The target was a bacterial four helix bundle protein.

Target sequence: MSYEHKDLAQGRWGKLSFLEQMANIGNEVGRALNWRAKQNPVYSQQALERSFELIDLTLDSVKGFARLRELARLREVIADYFLGTNQFGSTERSLRKYFLSFTYAARRNH

Starting nanobody, numbered sequentially along the chain: EVQLVESGGGVVQPGGSLRLSCVASRISVRRHGMAWYRQTPGNQRDWLATIFSSGYTTYADSVKGRFTVSRDNAKNTVYLQMNSLRPEDTALYYCRDIRTDYWGQGTLVTVSS

Predicted complex (target, then binder):
């Protein structure tokens, strides 16, 4: 985890709602998917790394076992898709759809 | 062409430790990001750990807390420190350049009493 992201965890990230945090994580996963589709592994890998850093920041701040379990599984699913053999059977569509619900919910609360 | 050569495998007792090395040529382990995988006969390769170009590391739940990935950019080498080894860790271990689909030949780890 970079030094800048540790400072973010102690400041601005912690002020976001869970829905907003999940929407931001989804934006980075979407960017990783977009760059992968464009056959740009450097930019895809950078976005993927940012998504993991944000997930770790959220894991440090969430309360309750249900959210902790969901985030831990999400991290494994993303790693499986981009880095593993896709044992969970994720697709670009399924990953985008998962995060879309959080983006929609976050927009409704503002 | 990219070449990745793993070494450091061997036979170790349960609870023991091993350090695997992956020496790369024709790519920079710093710039490409590198990952470790393992494979048992008849199964797909399982992802274990990644070190990204920034130095950020991430691990599969099955090895988190026992395995540590690191690198030495001057030697163009990536390491996997494996502690608290279990019989279930017996496998052929590979490193991979995560930017490309290049893999090493693997190094065998056997955890047996």
């Amino acid at each position: 985890m970079s030094y800048e992201h540790k400072d973010l965890a102690q400041g601005r990230w912690g002020k976001l709602s869970f829905l907003e945090q999940m929407a931001n994580i989804g934006n980075e996963v979407g960017r990783a998917l977009n760059w992968r589709a464009k056959q740009n592994p450097v930019y895809s890998q950078q976005a993927l790394e940012r998504s993991f850093e944000l997930i770790d920041l959220t894991l440090d701040s969430v309360k309750g076992f249900a959210r902790l379990r969901e985030l831990a599984r999400l991290r494994e699913v993303i790693a499986d898709y981009f880095l593993g053999t896709n044992q969970f059977g994720s697709t670009e569509r399924s990953l985008r759809k998962y995060f879309l619900s959080f983006t929609y919910a976050a927009r409704r609360n503002h | 062409e990219v070449q990745l050569v793993e070494s450091g495998g061997g036979v170790v007792q349960p609870g023991g430790s091993l350090r695997l090395s992956c020496v790369a040529s024709r790519i920079s382990v710093r710039r490409h990001g590198m990952a470790w995988y393992r494979q048992t006969p008849g199964n797909q390769r399982d992802w274990l750990a990644t070190i990204f170009s920034s130095g950020y590391t991430t691990y599969a739940d099955s090895v988190k807390g026992r395995f540590t990935v690191s690198r030495d950019n001057a030697k163009n080498t990536v390491y996997l420190q494996m502690n608290s080894l279990r019989p279930e860790d017996t496998a052929l271990y590979y490193c991979r350049d995560i930017r490309t689909d290049y893999w090493g030949q693997g190094t065998l780890v056997t955890v047996s009493s």

The structures and binding outcomes below were all computed, and none was measured.

## Step 1: position 98

Scoring the replacement of Ile98 to Leu, in the binder's CDR3, suggested better binding to the target. Isoleucine had rested against the target's Gln45 and Leu83. Leucine kept the Leu83 contact and engaged Gln45 through a backbone hydrogen bond, perhaps because branching farther from the main chain let the loop settle differently. This variant became the parent sequence.

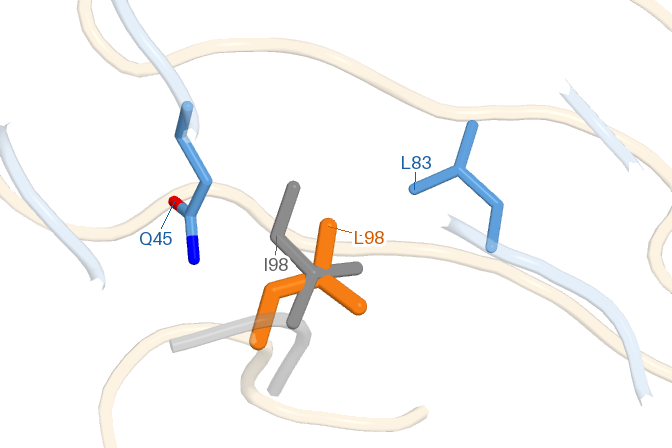
Ile98 to Leu, with the old side chain in gray, the new one in orange and the target's Gln45 and Leu83 in blue. Here and below, any dashes link polar atoms that lie close in one sampled model; the text goes by what most predictions agree on, which may be fewer bonds.

## Step 2: position 50

On a quick pass, Thr50 to Arg in CDR2 was predicted to hurt binding badly. Threonine had only grazed the target's Leu83, and with arginine no reliable complex emerged. A long, charged side chain probably fitted poorly beside that hydrophobic residue, and the parent sequence was kept.

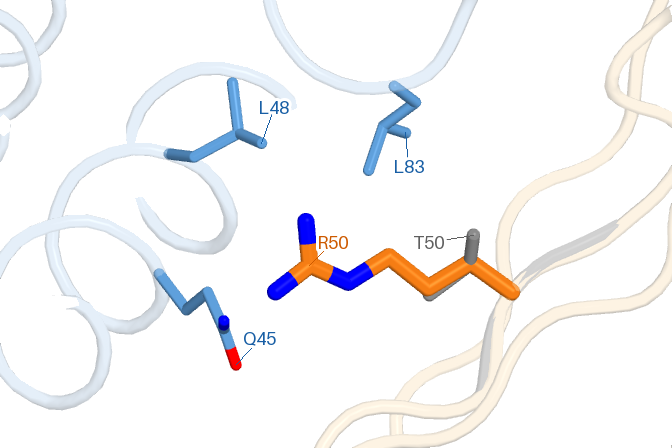
Ser-neighboring CDR2 aside, Thr50 to Arg is overlaid on the parent's pose with target Gln45, Leu48 and Leu83.

## Step 3: positions 54 and 56

With Ser54 to Asp and Tyr56 to Gln, both in CDR2, predicted binding went down sharply, and neither was kept. Ser54 had hydrogen-bonded to the target's Glu49, while Tyr56 had lain across target Glu49, Phe52 and Glu53 and hydrogen-bonded to Asp56. The variant could not be placed with confidence. Adding a negative charge near this acidic stretch and removing the ring were both plausible causes.

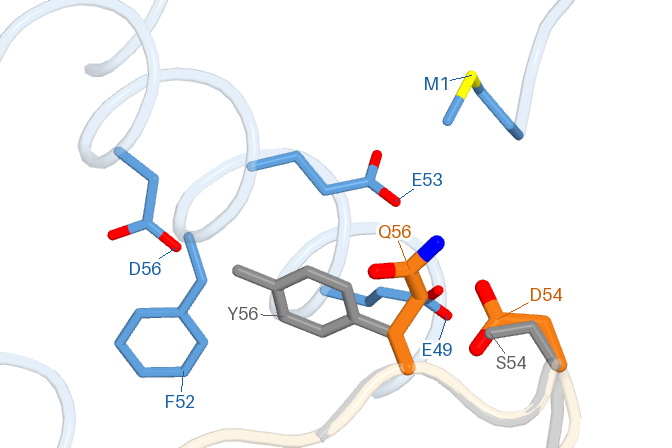
Ser54 to Asp and Tyr56 to Gln, overlaid on the parent's pose near target Glu49, Phe52, Glu53 and Asp56.

## Step 4: positions 56 and 98

Given Tyr56 to Trp and Leu98 to Ile, the model expected diminished binding. Tryptophan still covered the target's Glu49, Phe52 and Glu53 but lacked the hydrogen bond to Asp56. Isoleucine held on to target Gln45 while losing Leu83. Either loss could have contributed, and the parent sequence stood.

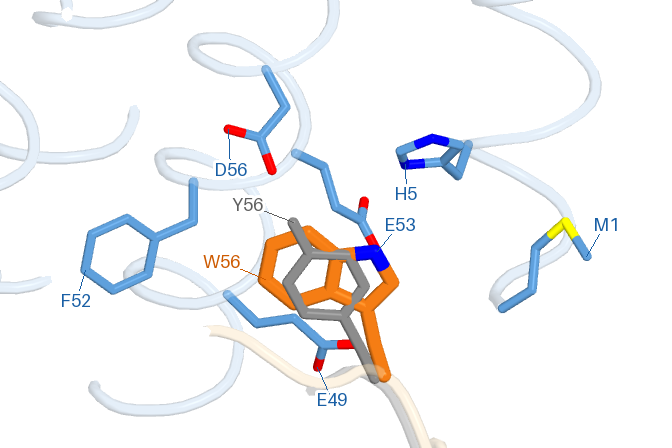
Tyr56 to Trp beside target Glu49, Phe52, Glu53 and Asp56.

## Step 5: positions 50 and 54

For the binder carrying Thr50 to Ile and Ser54 to Thr, predicted association was strongly disfavored relative to the parent sequence. Ile50 made fuller contact with the target's Leu83, and Thr54 added packing to the hydrogen bond with target Glu49. New hydrogen bonds joined binder Thr58 to target Asp56 and binder Asp61 to target Glu76.

However, the binder's Trp47 lost target Leu83, and the binder's Phe52 lost target Leu48. Those hydrophobic contacts may have been worth more than the gains. Both replacements were dropped.

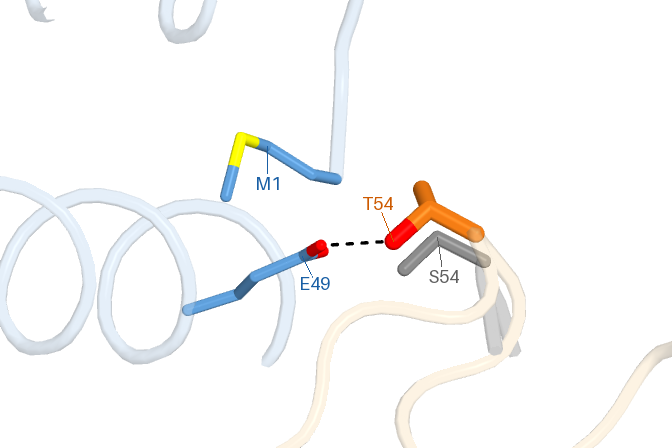
Ser54 to Thr beside target Met1 and Glu49.

## Step 6: position 98

Scoring Leu98 to Ala suggested far poorer binding, so leucine stayed. Alanine merely brushed the target's Gln45, with neither the Leu83 contact nor the backbone hydrogen bond. A methyl group was probably too short to span this part of the surface.

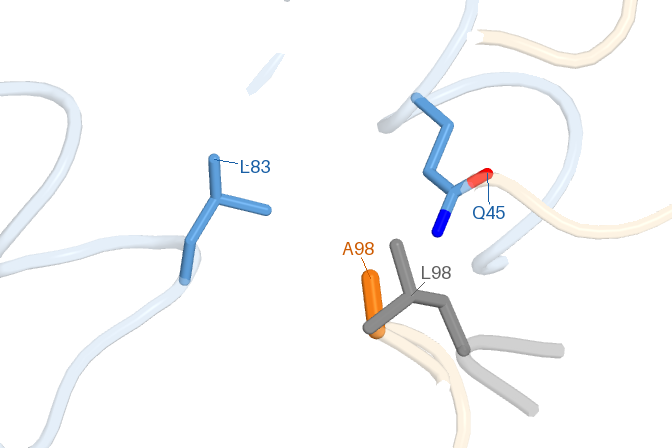
Leu98 to Ala beside target Gln45 and Leu83.

## Step 7: position 96

A quick pass on Arg96 to Gln, in CDR3, predicted serious harm to binding, with no dependable placement on the target. Arg96 had hydrogen-bonded to the backbone of target Leu83 in the starting design but made only marginal contact in the parent sequence. That did not explain so large a loss. Arginine was retained.

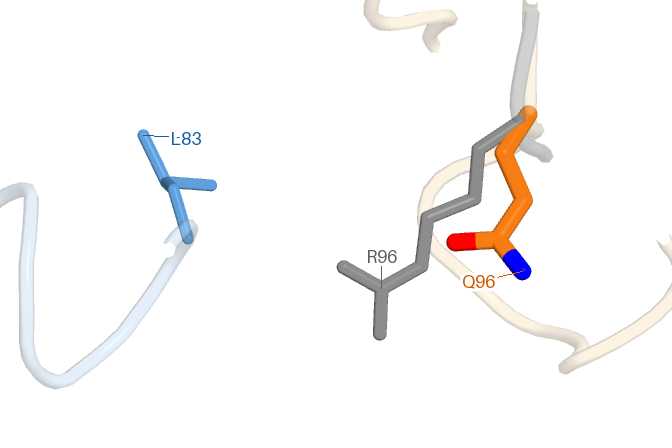
Arg96 to Gln, overlaid on the parent's pose near target Leu83.

## Step 8: position 56

What happened with Tyr56 to Lys was that predicted binding fell steeply, and the replacement was discarded. No convincing complex formed, although a positive charge might have seemed suited to the target's Glu49, Glu53 and Asp56. Flexible lysine probably could not stand in for a flat ring lying along the helix and against target Phe52.

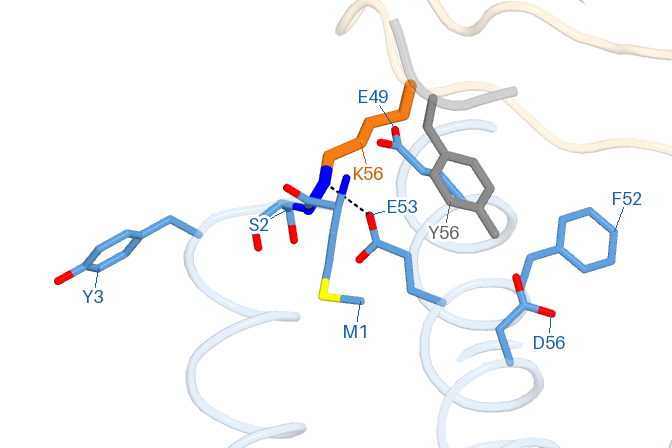
Tyr56 to Lys near target Glu49, Phe52, Glu53 and Asp56.

## Step 9: positions 28 and 98

Given Ser28 to Asp in CDR1 and Leu98 to Thr, the model expected greatly diminished binding and settled on no reliable arrangement. Ser28 had made no consistent target contact. Threonine, smaller and more polar than leucine, seemed a poor partner for the target's Leu83, though the added aspartate could not be ruled out as a cause. Neither replacement was kept.

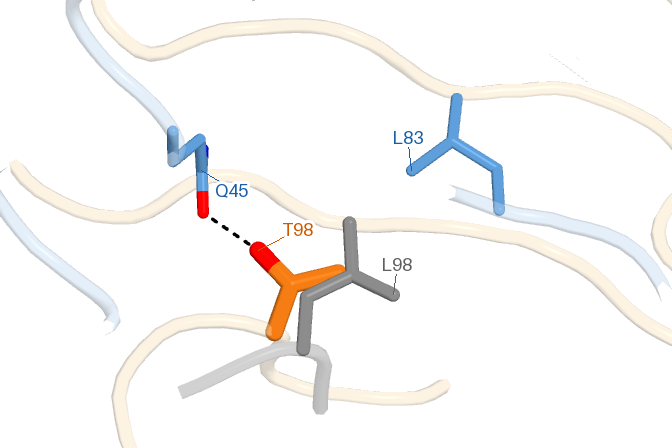
Leu98 to Thr near target Gln45 and Leu83.

## Step 10: position 33

For the binder carrying Gly33 to Arg in CDR1, predicted association was heavily disfavored, and glycine remained. It had sat just within reach of the target's Gln45, whereas the arginine variant had no trustworthy position on the target. There may have been little room for a large side chain.

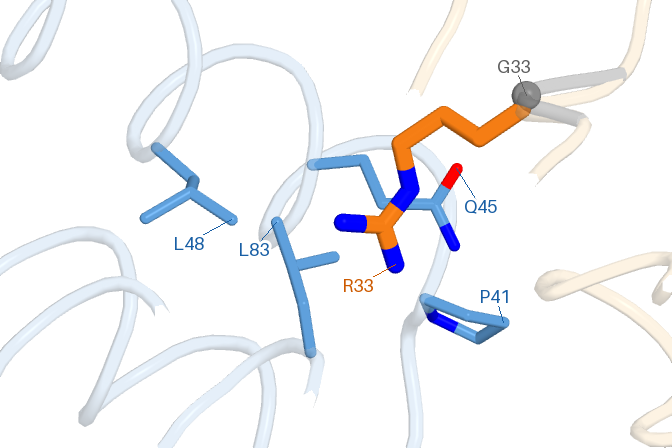
Gly33 to Arg, overlaid on the parent's pose among target Pro41, Gln45, Leu48 and Leu83.

## Step 11: positions 33 and 50

Scoring Gly33 to Tyr together with Thr50 to Ser suggested much poorer binding. Tyr33 pressed against the target's Gln45, Ser50 skimmed Leu83 as threonine had, and binder Tyr56 gained a hydrogen bond to the backbone of target Phe52. These contacts did not account for the decline. Bulk at position 33 was again suspect but was not isolated, and the parent sequence was unchanged.

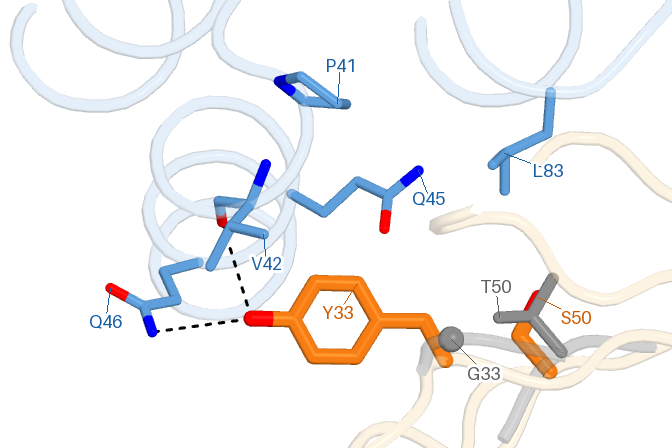
Gly33 to Tyr and Thr50 to Ser near target Pro41, Val42, Gln45 and Leu83.

## Step 12: positions 54 and 56

On a quick pass, Ser54 to Arg with Tyr56 to Phe was predicted to help binding. Arg54 lay along the target's Glu49 in place of serine's hydrogen bond, though it also approached the like-charged target Arg50. Phe56 kept the ring contacts with target Glu49, Phe52 and Glu53, exchanged the hydrogen bond to Asp56 for packing, and added a backbone hydrogen bond to Glu49.

The hydroxyl thus appeared dispensable in this setting, and arginine plausibly complemented the acidic surface. Neither replacement could be credited alone, and both entered the parent sequence.

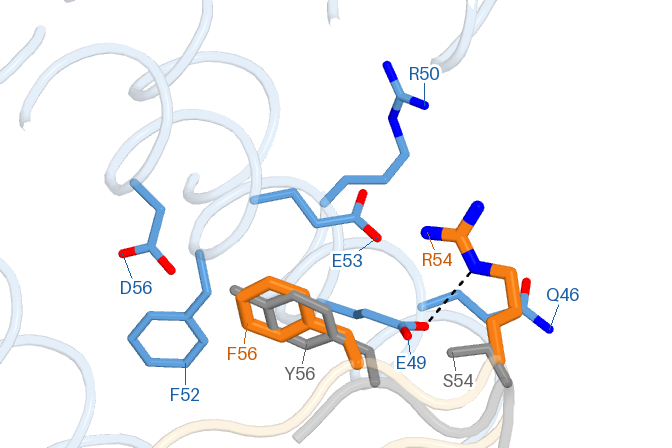
Ser54 to Arg and Tyr56 to Phe beside target Glu49, Arg50, Phe52, Glu53 and Asp56.

## Step 13: position 54

With Arg54 to His, predicted binding dropped a long way, and no credible complex was found. Histidine is shorter and mostly neutral, so it probably could not reproduce arginine's interaction with the target's Glu49. Any relief from repulsion by target Arg50 did not appear to compensate, and arginine stayed.

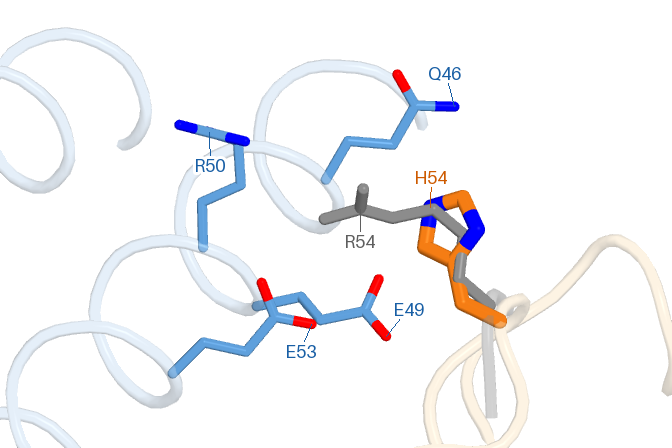
Arg54 to His, overlaid on the parent's pose near target Gln46, Glu49, Arg50 and Glu53.

## Step 14: positions 54 and 98

Given Arg54 to Leu and Leu98 to Ile, the model expected severely diminished binding and could not place the binder reliably. Leu54 offered no polar partner for the target's Glu49, while Ile98 undid the earlier gain near target Gln45 and Leu83. Their effects could not be separated, and both were set aside.

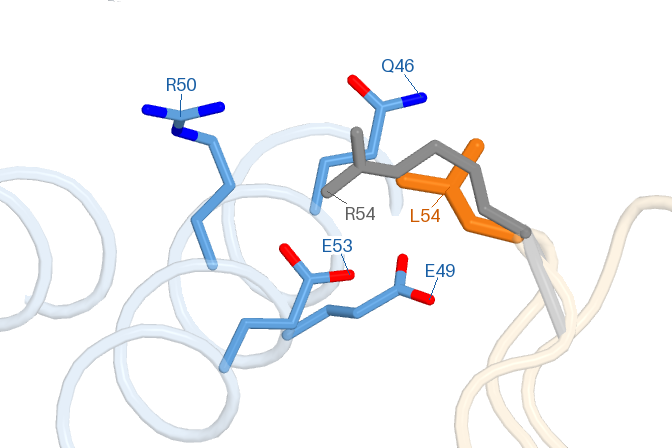
Arg54 to Leu, overlaid on the parent's pose near target Gln46, Glu49, Arg50 and Glu53.

## Step 15: position 53

For the binder carrying Ser53 to Pro in CDR2, predicted association was about on par with the parent sequence. Both residues made only glancing contact with the target's Glu49, although binder Arg54 gained a backbone hydrogen bond to it. The loop seemed to tolerate proline's rigidity without clear benefit, and serine was kept.

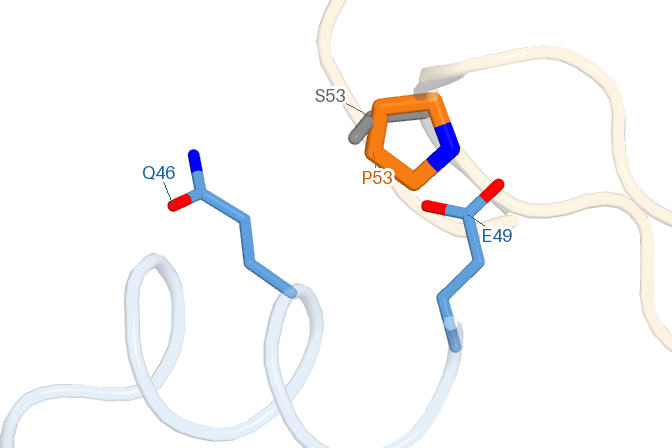
Ser53 to Pro beside target Gln46 and Glu49.

## Step 16: position 52

Scoring the binder's Phe52 to Tyr, in CDR2, suggested far poorer binding, with no well-defined complex. Phenylalanine had nestled against the target's Leu48, Glu49 and Phe52. The added hydroxyl may have been crowded or left without a hydrogen-bond partner in this largely hydrophobic spot. It was not carried forward.

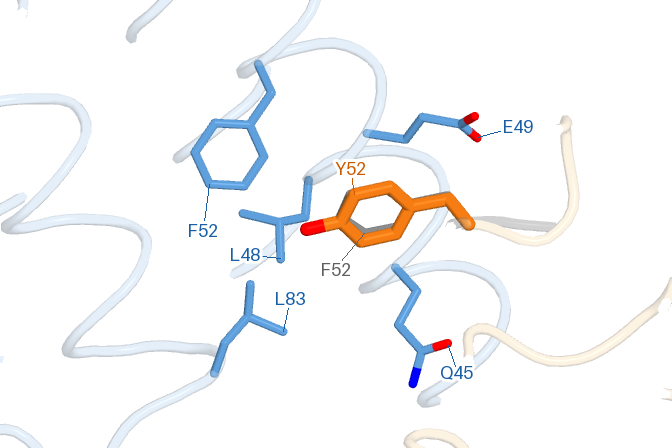
Binder Phe52 to Tyr, overlaid on the parent's pose among target Gln45, Leu48, Glu49, Phe52 and Leu83.

## Step 17: position 99

A quick pass on Arg99 to Leu, in CDR3, predicted improved binding. Arginine had rested on the target's Val42 alone, whereas leucine also reached Pro41 and Gln45. The backbone hydrogen bond to target Gln45 passed from binder Leu98 to binder Gly33. A compact hydrophobic side chain probably suited the proline and valine better than a charged one, and the replacement was adopted.

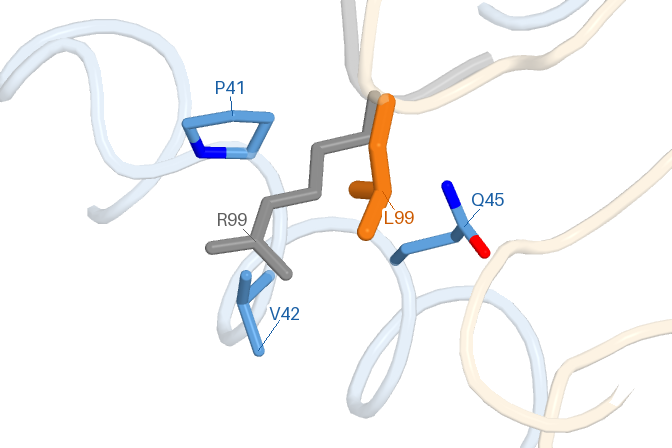
Arg99 to Leu beside target Pro41, Val42 and Gln45.

## The resulting design

The best design combined Ser54 to Arg, Tyr56 to Phe, Ile98 to Leu and Arg99 to Leu. Its predicted binding was far better than the starting nanobody's, with moderate confidence in the modelled interface.

Final sequence: EVQLVESGGGVVQPGGSLRLSCVASRISVRRHGMAWYRQTPGNQRDWLATIFSRGFTTYADSVKGRFTVSRDNAKNTVYLQMNSLRPEDTALYYCRDLLTDYWGQGTLVTVSS

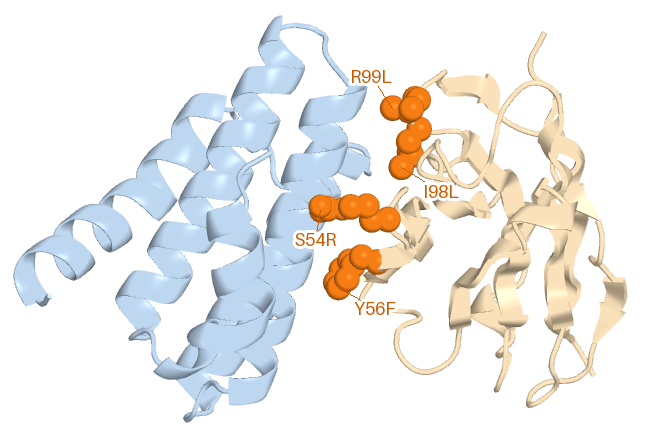
The whole final complex, with the target in pale blue, the binder in pale orange and the side chains that differ from the start as orange spheres.

## What the target wanted

The predictions favored hydrophobic cover for the target's Leu83, supplied by binder Trp47 and Leu98, and a leucine at binder position 99 for target Pro41 and Val42. Along the target helix spanning Gln45 to Asp56, they favored phenylalanine at binder position 52 and a phenylalanine or tyrosine ring at 56. Alongside Phe56 they favored Arg54, which formed a salt bridge with target Glu49 in the final model.

Hydrogen bonds from binder Tyr37, Gln44 and Thr58 to target Leu83, Thr85 and Arg75, respectively, were present at both start and finish, but these positions were never varied. Nor were binder Asp61 and Lys64, which remained near like charges at target Glu76 and Arg75.

The predictions favored keeping the binder's Gly33, Thr50 and Arg96. They disfavored large side chains at 33, a hydroxyl on the ring at 52, histidine at 54, loss of the ring at 56 and small residues at 98, although some of that evidence came from paired replacements.